The target is the eukaryotic large ribosomal subunit protein bL21c.

Target sequence: MKTKTYAIIEIGGKQLFIKKNYFYDINHINSQIGSIISLNKILLIQRNKLILIGKPYLKSVIIEAEILKHFQEKKILVLKMKRKKKQKRKQGYRNKLTRIFISNILLTNTFH

Starting binder: EEEFTFEEREEMIIEFLKELDKMIKEVKDGDFIFEVEDGDDGEVVRVDKEEFLEMLRRIKERFLEQLKREIRRR

A model of the two together, with the target as the first chain:
């Protein structure tokens, strides 16, 4: 009799499956650590045997996330070397990431 | 203090795809109640099963593109 609730959201140009009380790493967002944000691009929610999909997004779902930290991912090396006429440069690229904690997932449509 | 590795992100997307494939199969088998919400007014809209499955497949396609991008970053 365990209630299973998860959602699919879109944030930072990527889709994520999320559950309450889990954390996820997303592309950096400019929010202060400790702040709570509401996610507004929610594609799908599943609760037990009910699946609700937005066309294109759901308005009846409220998801809150807490900003835990900002950090850089271990480098993605973009090697761009035209060694000949000193066109060489080794580009170290690091994605900026934000870790968010999903603190609440609420479905406001209670008539299902 | 620990950082998740690049490999863990690929594994996470693969798990998302497995869950989505399970969901698609269960909708086909009639085990799930499925509904669509209109994004303009929030009204619940009835769609037939094939249309709902197509919406799920589009979400799956986006996850597949994400996985391809993660693999190319290696």
């Amino acid at each position: 009799m365990k209630t299973k609730t998860y959602a699919i959201i879109e944030i930072g140009g990527k889709q994520l499956f999320i559950k309450k009380n889990y954390f996820y790493d997303i592309n950096h967002i400019n929010s202060q650590i400790g702040s709570i944000i509401s996610l507004n691009k929610i594609l799908l929610i599943q609760r037990n045997k009910l699946i609700l999909i937005g066309k294109p997004y759901l308005k009846s779902v409220i998801i809150e996330a807490e900003i835990l930290k900002h950090f850089q991912e271990k480098k993605i090396l973009v090697l761009k070397m035209k060694r000949k006429k000193k066109q060489k440069r080794k580009q170290g690229y690091r994605n900026k990431l934000t870790r968010i904690f999903i603190s609440n997932i609420l479905l406001t449509n209670t008539f299902h | 203090e620990e950082e998740f590795t690049f490999e863990e992100r690929e594994e996470m997307i693969i798990e998302f795809l497995k869950e989505l494939d399970k969901m698609i199969k269960e909708v086909k088998d009639g085990d799930f109640i499925f509904e669509v919400e209109d994004g303009d007014d929030g009204e619940v809209v009835r769609v037939d099963k094939e249309e709902f499955l197509e919406m799920l497949r589009r979400i799956k396609e986006r996850f597949l593109e994400q996985l391809k991008r993660e693999i190319r970053r290696r």

All structures and effects on binding described here were predicted by computer, not measured.

Trial 1 changed two residues in the binder's second helix, F52Y and F63Y. F52 had rested on the target's I51 and I53, and F63 on its I8, Q15, L16 and F17. The pair yielded a binder predicted to grip far less firmly than the incumbent, then the starting design. No reliable pose emerged, though these largely nonpolar patches may have accommodated hydroxyls poorly.

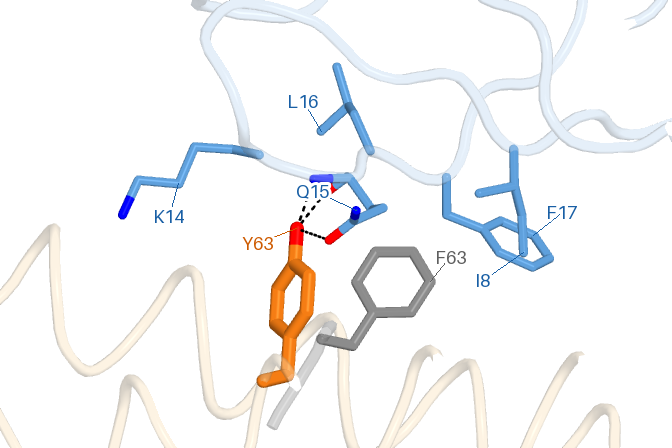
F63Y beside target I8 and K14 to F17, with the old side chain gray, the new one orange and target residues blue. Each close-up shows one of several predicted models, with close polar atoms joined by dashes; the text follows the consensus of the predictions, so the two can differ.

Trial 2 made E3F, at a loop position without lasting contacts, and I59F, where the second helix met the target's I8 and Q15. The variant came out level with the incumbent in prediction and was not kept. F3 remained free, while F59 reached the target's L43 in a shifted pose, apparently trading one nonpolar contact for another.

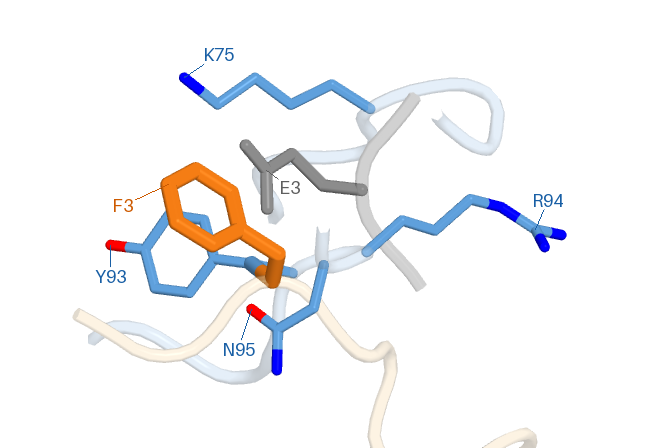
E3F near target K75, Y93, R94 and N95, with the old binder overlaid on the new pose.

Trial 3 combined F63Y with the loop changes D40E and D41Y. D40's backbone had hydrogen-bonded to the target's K59, which D41 only grazed. Afterwards, the binder was predicted to bind more loosely. E40 kept the bond and Y41 found no stable partner. The pose shifted and Y63 retained only the target's Q15, again suggesting that the hydroxyl was unwelcome.

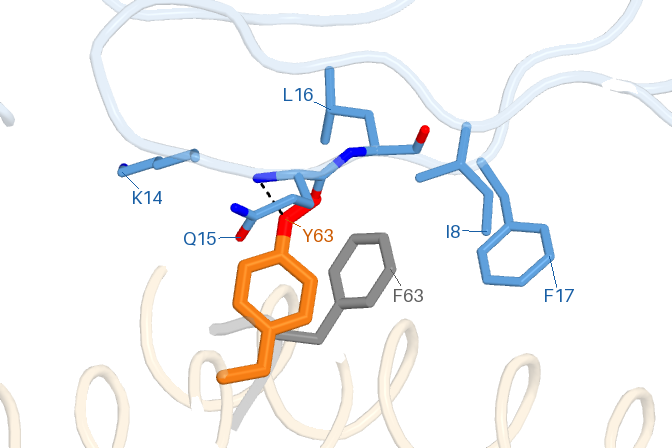
F63Y beside target I8 and K14 to F17.

Trial 4 altered the binder's first strand with V36F and E37N. V36 had touched the target's K55. E37 had paired backbones with the target's I53 and K55, leaned on L58, and hydrogen-bonded to K59 and S60. Predicted affinity fell sharply. F36 added contact with the target's I53, but N37 lost the bonds to the backbone of K55, K59 and S60, perhaps partly because it was shorter.

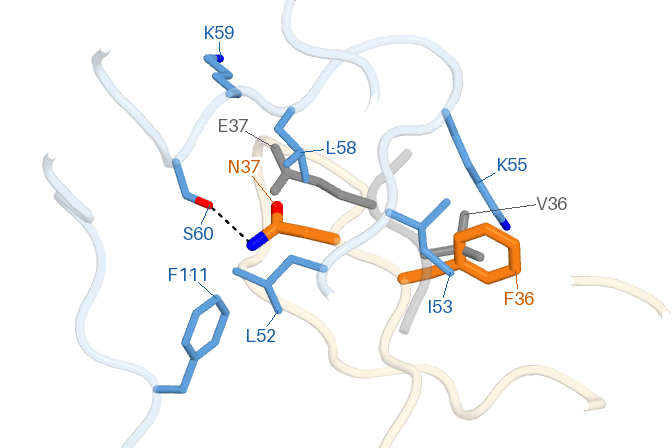
V36F and E37N near target I53, K55 and L58 to S60.

Trial 5 made F4L, F16R and M55S. F4 had skimmed the target, F16 in the first helix had covered its L16 and F17, and M55 its I53. In silico, affinity declined steeply relative to the incumbent. L4 stayed peripheral and S55 still met the target's I53, but R16 hardly engaged. A charge probably suited that hydrophobic patch badly.

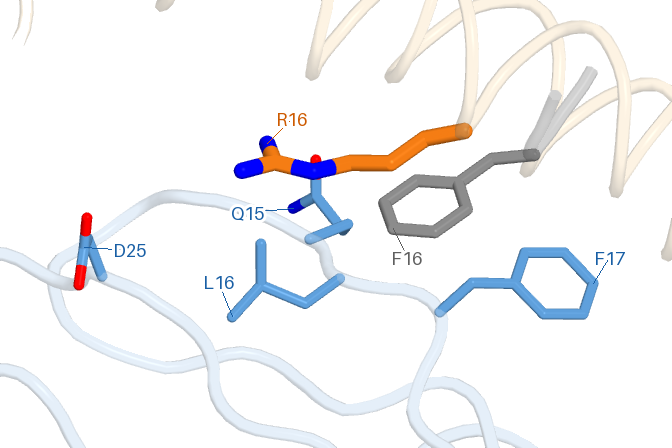
F16R near target Q15, L16, F17 and D25.

Trial 6 made I33V, E37T and D40E. I33 had paired backbones with the target's K49 and I51 and touched its L50, while E37 and D40 held its K59 loop. The resulting binder had a weaker predicted grip. V33 and E40 preserved their contacts. T37 kept the strand pairing but lost the target's L58, K59 and S60, suggesting that side-chain reach mattered.

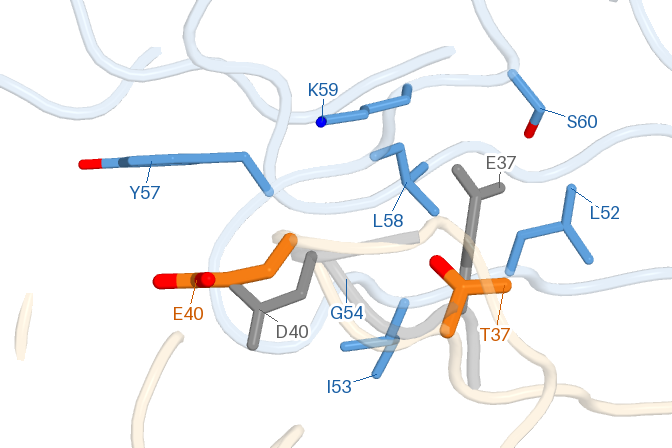
E37T and D40E near target L52 to G54 and Y57 to S60.

Trial 7 made F6H, R9F and D31E. In the first helix, F6 had brushed the target's E73 and R9 had formed a salt bridge with it; D31 had grazed its K49. The variant came out behind the incumbent in prediction. The pose moved and all three new residues made only glancing contact, so the missing salt bridge was a plausible cause.

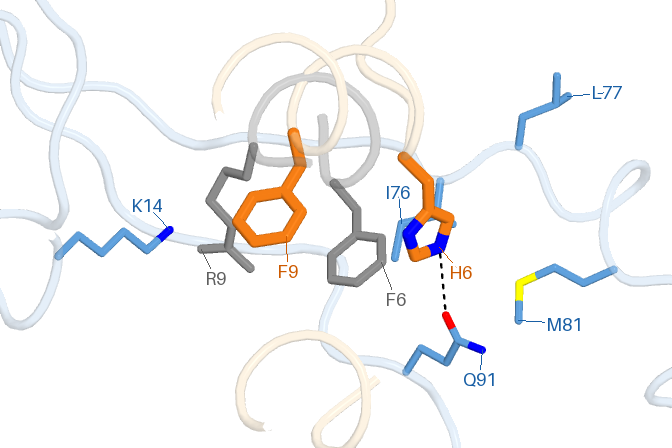
R9F and F6H near target K14, I76 and M81, with the old binder overlaid on the new pose.

Trial 8 made M12Q and R69E, one in each helix. M12 had only brushed the target's Y24, and R69 had no lasting partner. After these changes the binder was predicted to bind tighter, and it became the incumbent. Q12 hydrogen-bonded to the backbone of the target's D25, and E69 formed a salt bridge with its K14. Two underused positions had gained complementary polar partners, and either could have driven the gain.

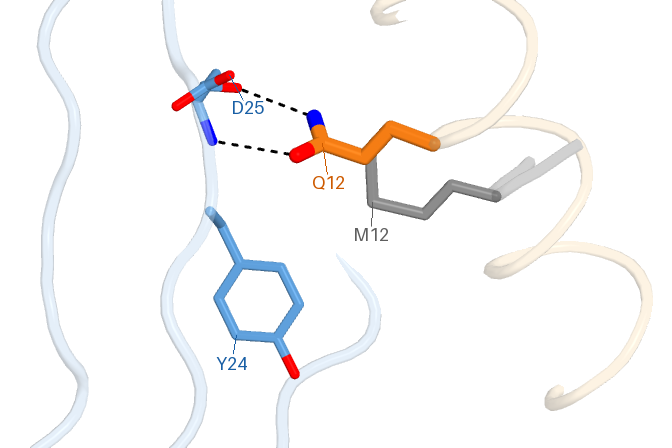
M12Q beside target Y24 and D25.

Trial 9 made E19Q and D38N. In the incumbent, E19 lay on the target's F17 and formed a salt bridge with its K19, while D38 skimmed its K55. Predicted affinity decreased. N38 stayed marginal, and the neutral Q19 kept the packing without the bridge. Losing that charge may have loosened the first helix, since the pose shifted and the binder's Q12 lost its hydrogen bond.

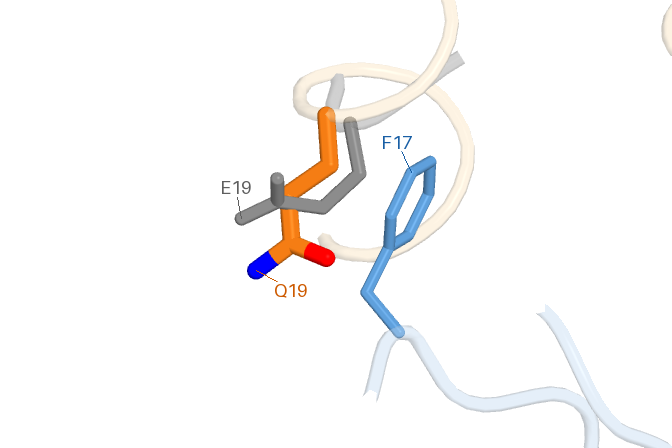
E19Q beside target F17, with the old binder overlaid on the new pose.

Trial 10 made V27L, D31N and F52L. V27 and D31 had lightly touched the target's I51 and K49, respectively, and F52 had covered its I51 and I53. Computed affinity declined. L27 lost contact, N31 stayed marginal and L52 only grazed the target's I53. Leucine probably filled the ring's space less well.

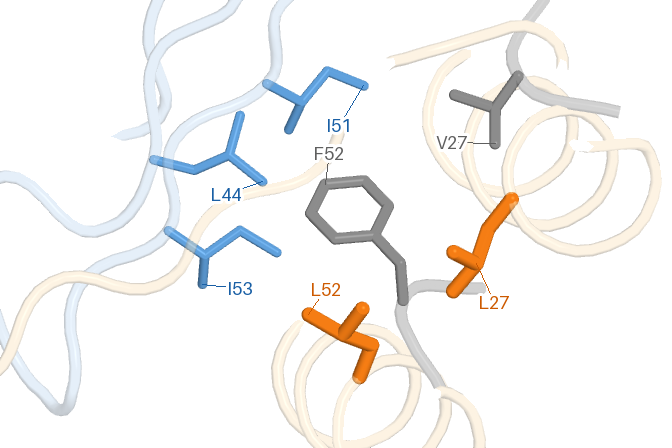
F52L and V27L near target L44, I51 and I53.

Trial 11 made E2S and repeated D31N, at loop positions that had brushed the target's L77 and K49. This yielded a binder predicted to grip about as firmly, and the incumbent stayed. Both new residues remained peripheral, which suggested that D31N had not caused the previous decline.

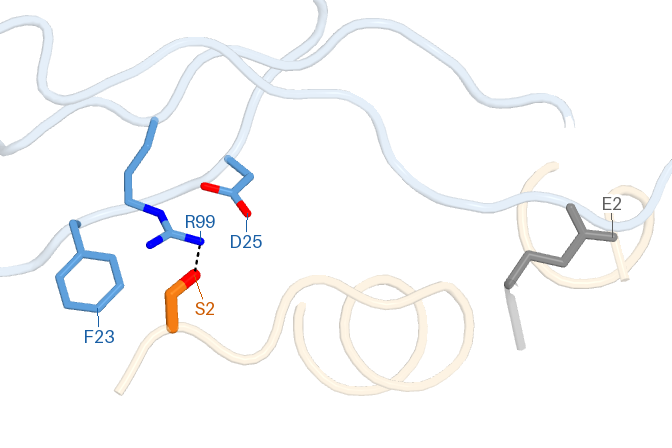
E2S near target F23, D25 and R99, with the old binder overlaid on the new pose.

Trial 12 made E19P, at the helix position contacting the target's F17 and K19, and I33M, in the strand paired with its K49 and I51. The prediction put it far behind the incumbent. M33 kept its contacts and P19 still met the target's F17, but the salt bridge vanished, as did the hydrogen bonds from the binder's R9 and Q12. Proline, lacking a backbone NH, probably also disturbed the helix.

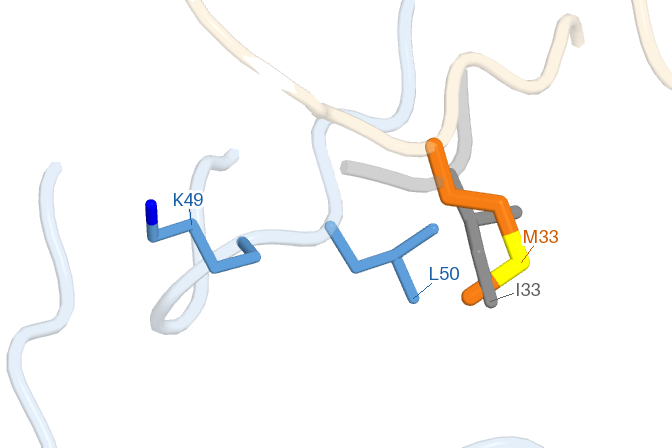
I33M beside target K49 and L50.

Trial 13 made L20V, E35K and G39Q. L20 had touched the target's F17, E35 had lain on its L50 while pairing with I51 and I53, and G39's backbone had bonded to its K55 and K59. The binder was then expected to bind tighter and became the incumbent. V20 and K35 kept their contacts. Q39 gave up the target's K59 but settled against its P56 and Y57. That extra packing, unavailable to glycine, may have helped, though no change was tested alone.

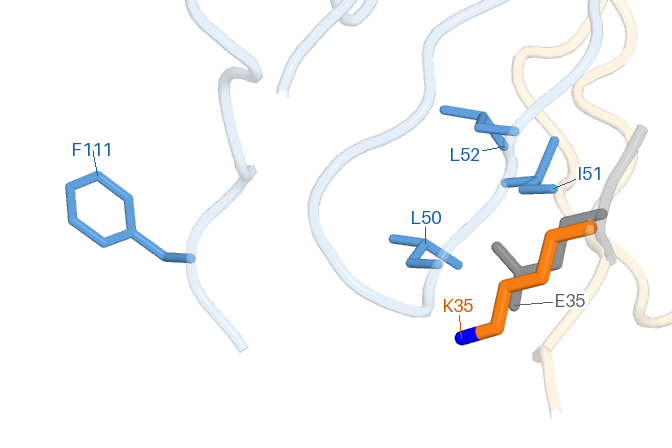
E35K near target L50, I51, L52 and F111.

Trial 14 made E1D, at the free terminus, and F34L, at a strand position resting on the target's I51. Predicted affinity stayed put, and neither was kept. D1 remained free and L34 preserved the contact, so a smaller hydrophobic residue seemed sufficient.

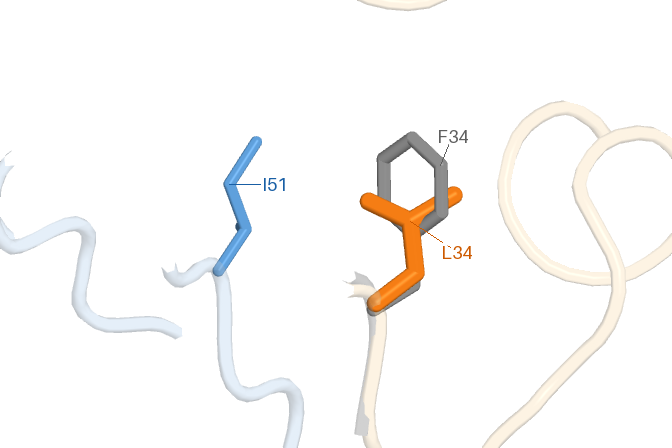
F34L beside target I51.

Trial 15 made Q12Y, E37T and Q66W. Q12 had hydrogen-bonded to the target's backbone at D25, E37 at K59 and S60, and Q66 at Q15. In silico, affinity dropped far below the incumbent's. With no dependable pose, contacts could not explain the result, though replacing three polar anchors together was probably costly.

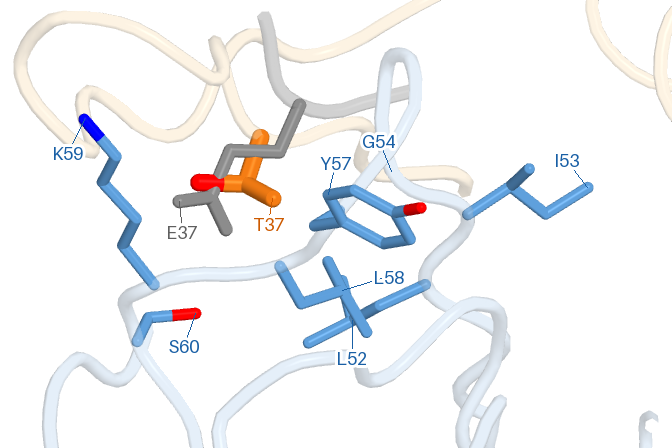
E37T near target L52 to G54 and Y57 to S60.

Trial 16 made E2Y, E37Y and F63L. E2 had been free, E37 had held the target's K59 and S60, and F63 had covered its patch around L16. The resulting binder had a much weaker predicted grip. In a shifted pose, Y2 reached the target's F101 and Y37 lay on its L52, L58 and S60, but without the loop hydrogen bonds. L63 merely skimmed the target's Q15. The new packing apparently could not offset those losses.

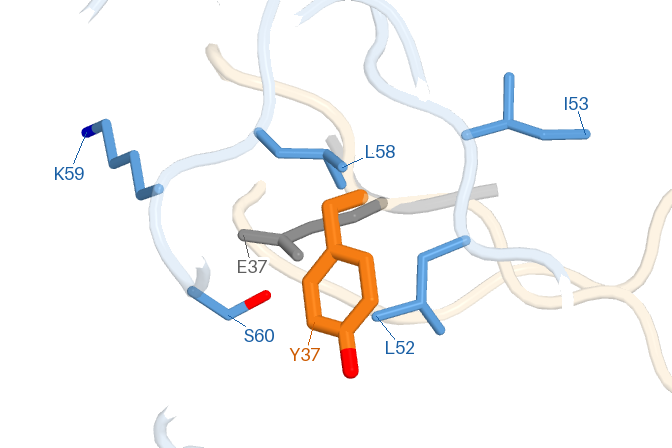
E37Y near target L52, I53 and L58 to S60.

Trial 17 made F4P and I59M. F4 had grazed the target's E73 and K74, while I59 had touched its I8 and made a backbone hydrogen bond to Q15. The variant came out level in prediction and was not adopted. P4 had no lasting contact. M59 kept both interactions and added the target's L43 and L44, so extra packing did not guarantee a gain.

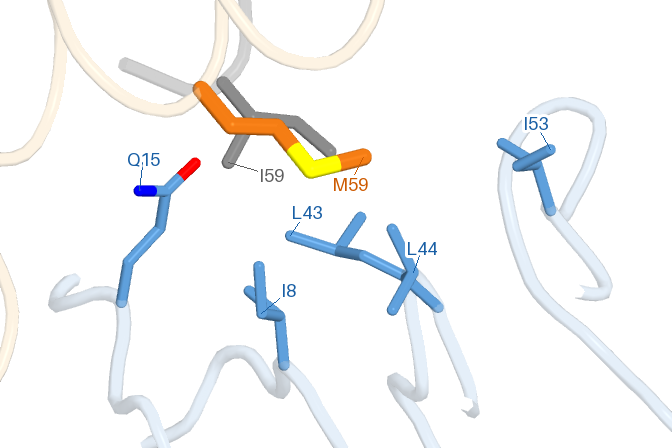
I59M near target I8, Q15, L43, L44 and I53.

Trial 18 made E2G, F4P and E19M. E2 had been free, F4 peripheral, and E19 engaged with the target's F17 and K19. Afterwards, the binder was predicted to bind more loosely. G2 brushed the target's R99, P4 met its F71, and M19 lay on its Y6 and F17. As in the other position 19 variants, the salt bridge and the binder's Q12 hydrogen bond both disappeared, suggesting that the glutamate helped seat the helix.

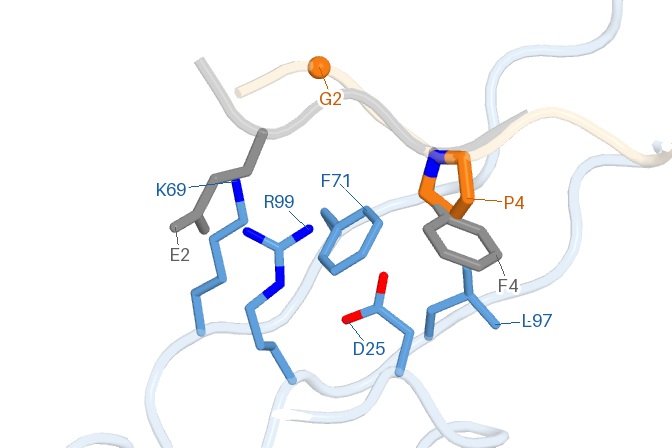
F4P and E2G near target D25, F71, L97 and R99.

The best design came from trial 13 and carried M12Q, L20V, E35K, G39Q and R69E. It was predicted to bind better than the start, with a confidently modelled interface.

Final binder: EEEFTFEEREEQIIEFLKEVDKMIKEVKDGDFIFKVEDQDDGEVVRVDKEEFLEMLRRIKERFLEQLKEEIRRR

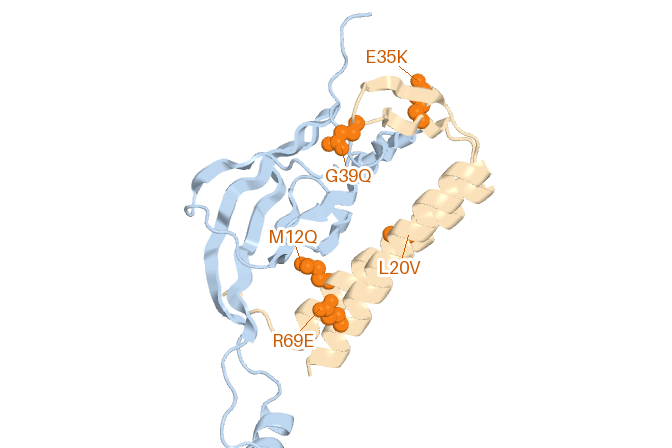
The final complex, with the target pale blue, the binder pale orange and side chains that differ from the start as orange spheres.

The predictions favored a binder strand, residues 33 to 37, paired with the target's K49 to K55, alongside two helices supplying hydrophobic cover. They favored phenylalanine at binder positions 16 and 63, over the target's L16 and F17, and at 52, against its I51. Around that core, they favored glutamate at 37 for the target's K59 and S60, and charge pairs joining binder R9, E19 and E69 to target E73, K19 and K14, respectively. Glutamines suited binder positions 12 and 66, which bonded to the target's backbone, and 39, which packed against its P56 and Y57.

Binder positions 1 to 4 and 31 appeared tolerant, and 34 and 59 accepted other hydrophobic residues. Because every trial combined changes, these preferences remain inferences. The predictions argued against proline in the first helix, removing the charge at 9 or 19, replacing E37 with a shorter or aromatic residue, and making the three core phenylalanines smaller or more polar.